Researcher: The target is an XRE-family helix-turn-helix domain from a DNA-binding transcriptional regulator of Allisonella histaminiformans.

Its sequence: MNAKELIGEMVNERMAKGWTQYRLAKKSGISREAIAKIERGNRTPNLTTFIVLMGAMGIEIELKKESEKK

The starting antibody Fv: VH: EVQLVESGGGVVQPGRSLRLSCAASGFTVSDFYMHWVRQAPGKGPEWVAVIEPNSDTTHSADSVKGRFTISRDNSFNTLYLQMNSLGPEDTAVYYCARWDVDLGDDGRLLAEDFWGQGTLVTVSS VL: QSVLTQPPSVSGAPGQRVTISCTGSSSYDFEEYFVHWYQQLPGRAPKLLIFDDDQRPSGVPDRFSGSKSGTSASLAITGLQTEDEAYYYCQSGLGDDARWVFGGGTKVTVL

Where is the site?

Modeller: Numbering each chain sequentially, it covers the target's helical stretch from K4 to K17, the G18–T20 loop, and further helical residues Y22, R23, K26, K27, E39 and R40. Every structure and binding effect here is computed, not measured.

Researcher: What does light-chain D to G at position 97 do?

Modeller: It is predicted to diminish binding sharply. D97 only grazes target K17, yet the mutant has no reliable pose. Glycine may loosen the CDR-L3 loop or forfeit a helpful negative charge.

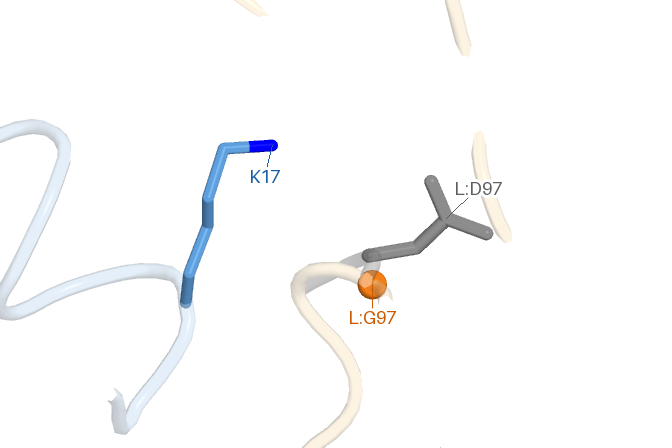
Light-chain D to G at position 97 near target K17, with the old side chain gray, the new orange and target residues blue. In every panel, a dashed line is a polar contact in that particular model; only those that persist from model to model count as bonds in the text.

Researcher: And heavy-chain W to L at position 99?

Modeller: Predicted affinity is lower. W99, in CDR-H3, rests against target M15, which the shorter leucine apparently cannot reach. Heavy-chain L103 also loses target G8, although light-chain E32 gains packing against target K26.

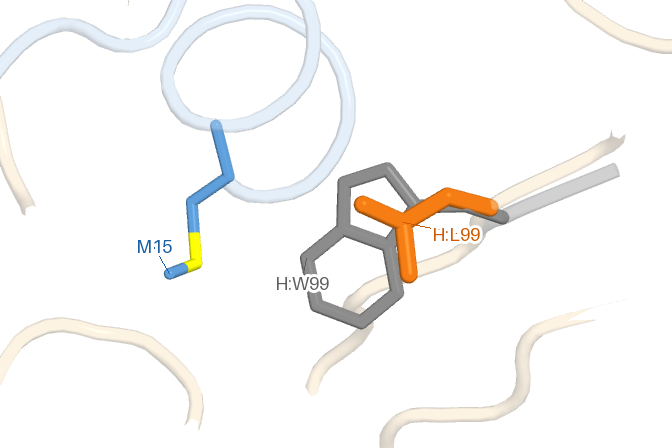
Heavy-chain W to L at position 99, with target M15.

Researcher: Heavy-chain V to T at position 101?

Modeller: This mutant is a far poorer predicted binder. V101 lies against target M15 and hydrogen-bonds through its backbone to target N12. Threonine is similar in shape but yields no dependable pose, suggesting its hydroxyl suits this greasy contact badly.

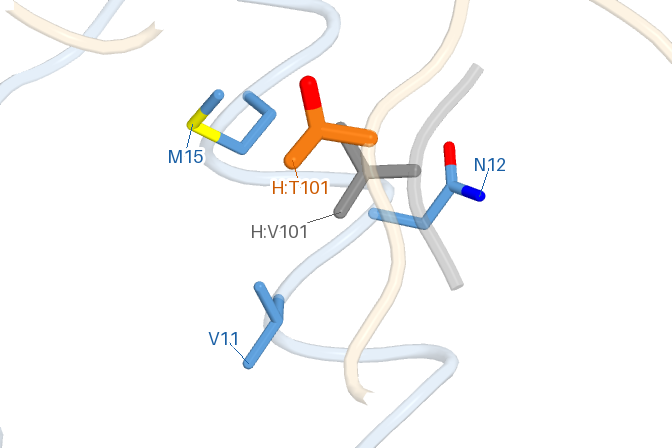
Heavy-chain V to T at position 101, overlaid on the earlier pose, with target V11, N12 and M15.

Researcher: What about heavy-chain Y to R at position 33 with L to R at position 103?

Modeller: Together they are expected to reduce affinity greatly. Y33, in CDR-H1, hydrogen-bonds to target E13 and covers E13 and A16, while L103 sits against target G8. The mutant cannot be placed confidently, and either arginine could be responsible.

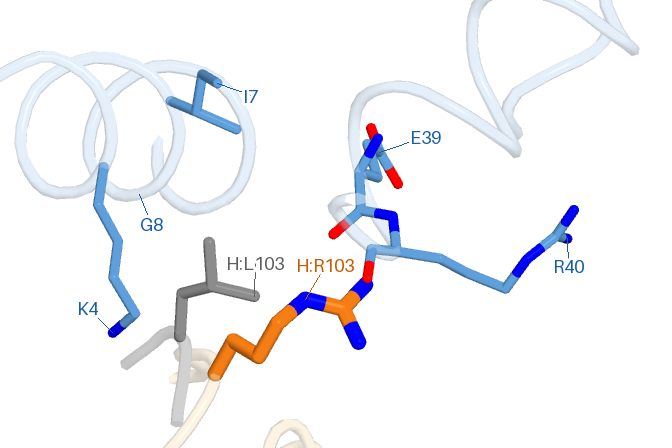
Heavy-chain L to R at position 103, overlaid on the earlier pose, with target K4, I7, G8, E39 and R40.

Researcher: Light-chain D to I at position 97?

Modeller: It is inferior by the score. The faint contact with target K17 gives way to an uncertain pose. Since glycine also fares poorly, aspartate may matter for loop shape or for its charge near a basic surface.

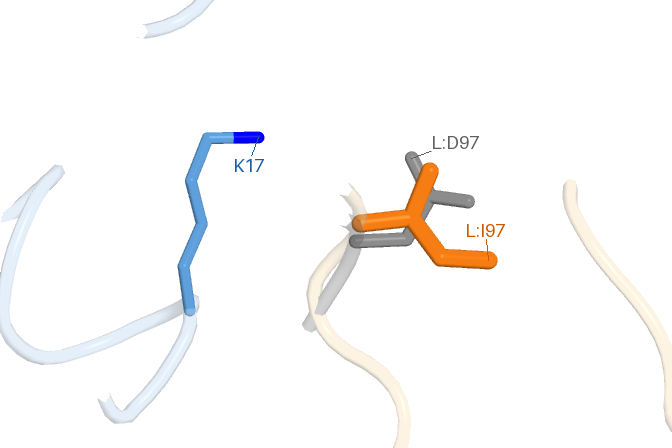
Light-chain D to I at position 97, with target K17.

Researcher: Heavy-chain Y to I at position 33?

Modeller: Predicted affinity is much lower, with no trustworthy pose. Isoleucine offers neither the hydrogen bond to target E13 nor a flat ring over A16, so hydrophobicity alone seems insufficient.

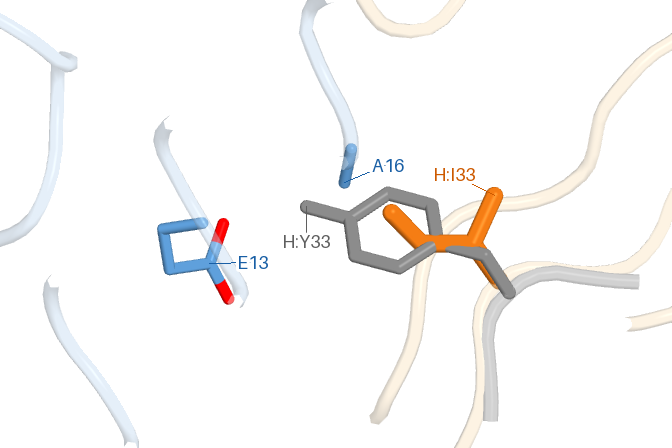
Heavy-chain Y to I at position 33, overlaid on the earlier pose, with target E13 and A16.

Researcher: How does heavy-chain V to N at position 101 fare?

Modeller: It is predicted to diminish binding severely, leaving the pose unresolved. Asparagine, like threonine, puts a polar group where valine meets target M15. Both retain the backbone that bonds to target N12, which points to the side chain as the problem.

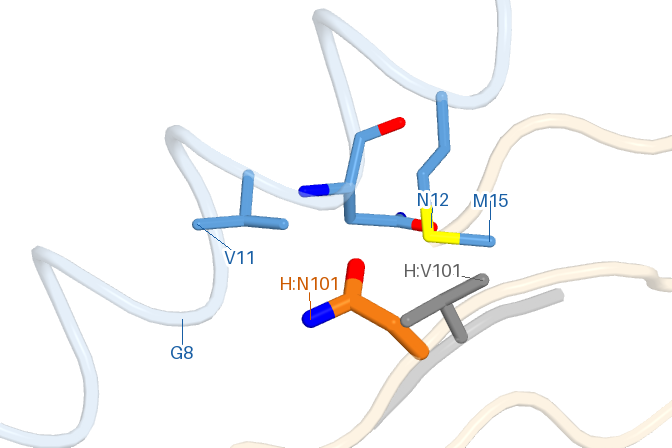
Heavy-chain V to N at position 101, with target G8, V11, N12 and M15.

Researcher: Heavy-chain D to N at position 100?

Modeller: This edit is predicted to boost binding, and the mutant becomes the incumbent. D100 only brushes target N12, and asparagine makes no lasting contact. Removing a charge might settle CDR-H3, but the contacts do not explain the gain.

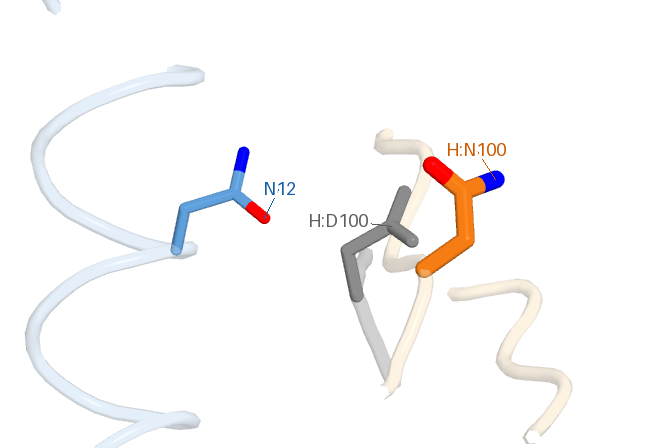
Heavy-chain D to N at position 100, with target N12.

Researcher: Heavy-chain N to Y at position 54 with light-chain A to Q at position 98?

Modeller: The pair is far inferior to the incumbent by the score. N54, in CDR-H2, has no regular target contact, and A98 just skims target A16 and K17. Added bulk at either position might account for the unreliable pose.

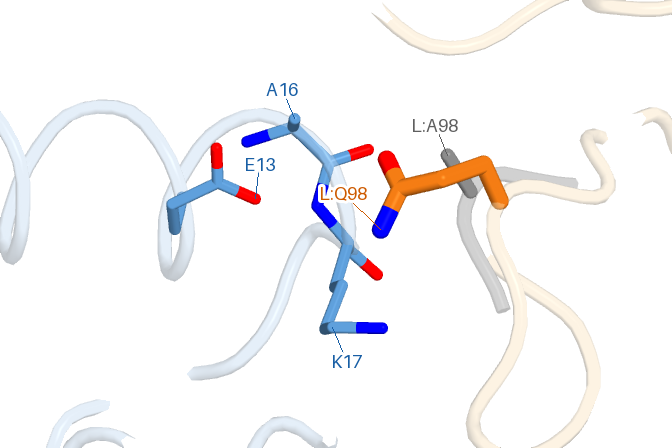
Light-chain A to Q at position 98, overlaid on the earlier pose, with target E13, A16 and K17.

Researcher: Light-chain Y to K at position 33?

Modeller: That is expected to reduce affinity substantially. This CDR-L1 tyrosine lies against target W19 and R23, good partners for an aromatic ring. Lysine gives no convincing pose, plausibly because it trades the ring for a positive charge beside arginine.

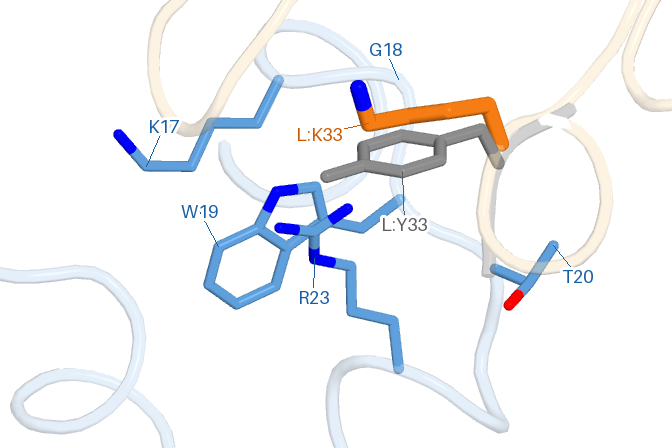
Light-chain Y to K at position 33, with target K17, G18, W19, T20 and R23.

Researcher: Heavy-chain L to A at position 103?

Modeller: It makes a much poorer predicted binder. In the incumbent, L103 nestles against target I7 and G8. Glycine leaves a hollow on the helix that alanine is probably too small to fill, and no firm pose emerges.

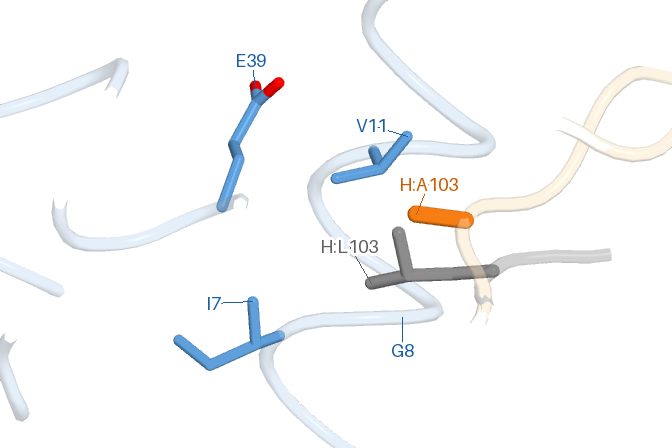
Heavy-chain L to A at position 103, overlaid on the earlier pose, with target I7, G8, V11 and E39.

Researcher: Heavy-chain D to W at position 106?

Modeller: Predicted affinity is far lower. D106 has no persistent contact, and tryptophan merely grazes target R40. The contacts leave so large a loss unexplained.

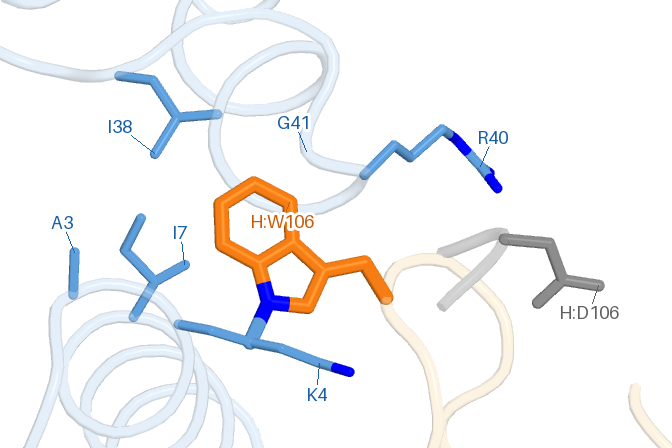
Heavy-chain D to W at position 106, with the old binder overlaid on the new pose near target K4, I7 and R40.

Researcher: Heavy-chain G to L at position 104?

Modeller: It is expected to enhance affinity, so this mutant is the new incumbent, keeping N100. Neither residue touches the target consistently. Replacing glycine could stiffen CDR-H3, though that is only an inference.

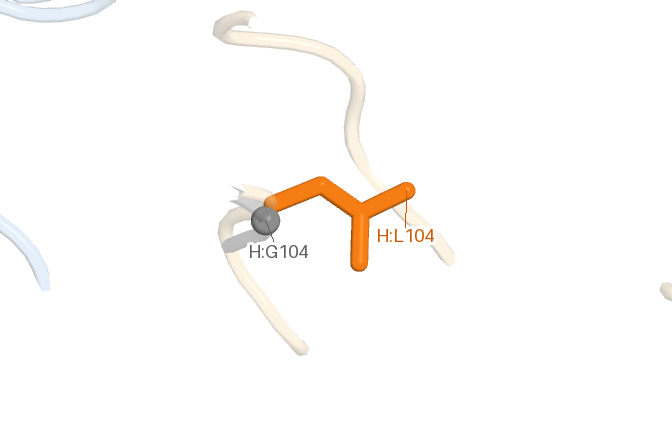
Heavy-chain G to L at position 104, with no target residue close enough to draw.

Researcher: Heavy-chain L to F at position 103?

Modeller: The mutant is a poorer predicted binder. Phenylalanine keeps target G8 but exchanges I7 for E39, and light-chain G95 loses its backbone hydrogen bond to target W19. With alanine also unfavorable, leucine's size and shape appear to fit best.

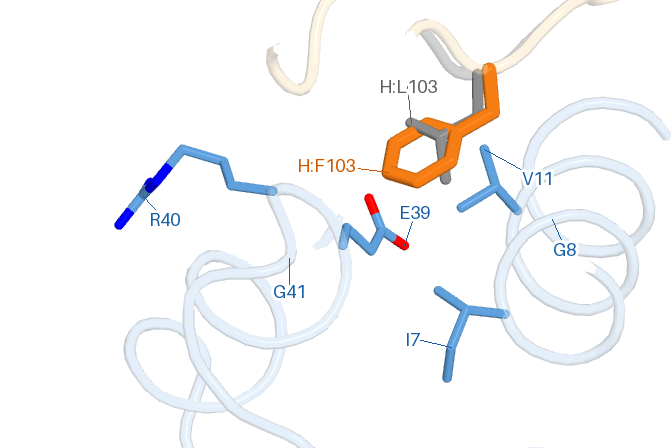
Heavy-chain L to F at position 103, with target I7, G8, V11, E39, R40 and G41.

Researcher: Heavy-chain G to I at position 107 with light-chain G to K at position 95?

Modeller: They are predicted to diminish binding greatly. G107 lightly touches target E39 and R40, while the G95 backbone bonds to target W19. The mutant's placement is uncertain. Crowding, or lysine's charge near target R23 and K27, could contribute, but the edits cannot be separated.

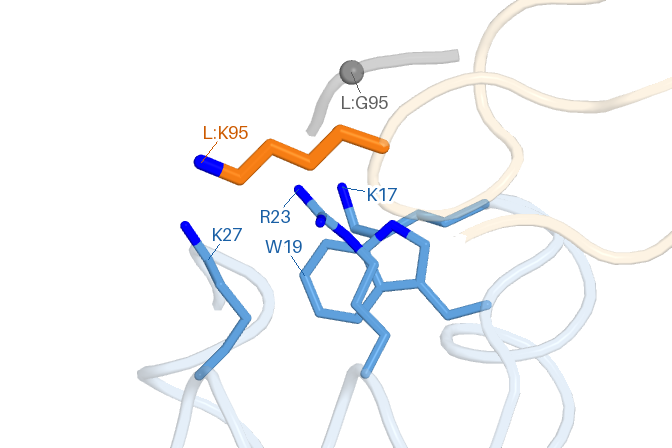
Light-chain G to K at position 95, overlaid on the earlier pose, with target K17, W19, R23 and K27.

Researcher: Heavy-chain L to I at position 109 with light-chain F to I at position 34?

Modeller: This mutant is superior by the score and becomes the incumbent. I109 keeps leucine's contacts with target V11 and M15. I34 retains the backbone hydrogen bond to target G18 and the packing against W19 and T20, while giving up M15 and settling against G18. Light-chain Y33 gains a hydrogen bond to target R23. The fit may be snugger, but neither edit can take sole credit.

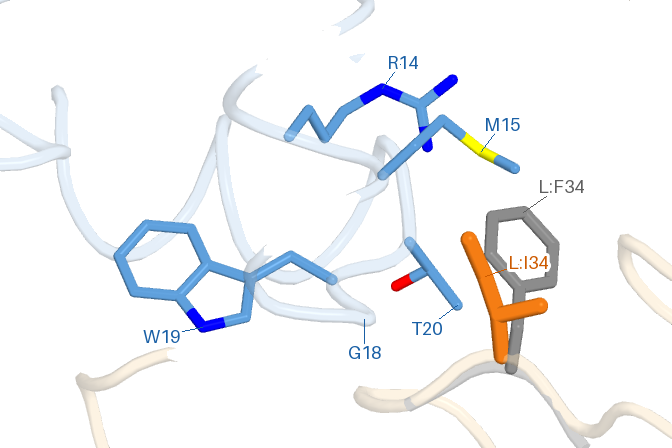
Light-chain F to I at position 34, with target R14, M15, G18, W19 and T20.

Researcher: Which design is best overall?

Modeller: That one, with heavy-chain N100, L104 and I109 and light-chain I34. Its predicted affinity is far higher than the starting design's, and its interface is confidently modelled.

Its sequence: VH: EVQLVESGGGVVQPGRSLRLSCAASGFTVSDFYMHWVRQAPGKGPEWVAVIEPNSDTTHSADSVKGRFTISRDNSFNTLYLQMNSLGPEDTAVYYCARWNVDLLDDGRILAEDFWGQGTLVTVSS VL: QSVLTQPPSVSGAPGQRVTISCTGSSSYDFEEYIVHWYQQLPGRAPKLLIFDDDQRPSGVPDRFSGSKSGTSASLAITGLQTEDEAYYYCQSGLGDDARWVFGGGTKVTVL

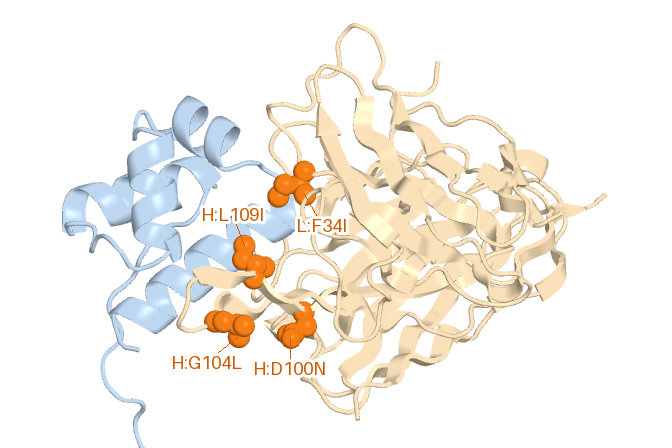
The final complex, with the target pale blue, the binder pale orange and the changed side chains as orange spheres.

Researcher: What does this target want from a binder?

Modeller: The predictions favor aliphatic side chains at heavy-chain 101, 103 and 109, covering target I7, G8, V11 and M15, and tyrosine at heavy-chain 33 against target E13 and A16. Light-chain Y33 supplies a ring for target W19 and R23, while light-chain E31, E32 and I34 hold the target's G18–T20 loop through backbone hydrogen bonds. Acidic residues meet the basic ones: heavy-chain D105 pairs with target K4, light-chain E32 with target R23 and K26, and light-chain D96 with target R23 and K27.

The predictions disfavor polar residues at heavy-chain 101, a smaller or larger residue at heavy-chain 103, leucine at heavy-chain 99, tryptophan at heavy-chain 106, and replacing either Y33 or light-chain D97. Residues with little direct contact still count: the predictions favor asparagine at heavy-chain 100 and leucine at heavy-chain 104.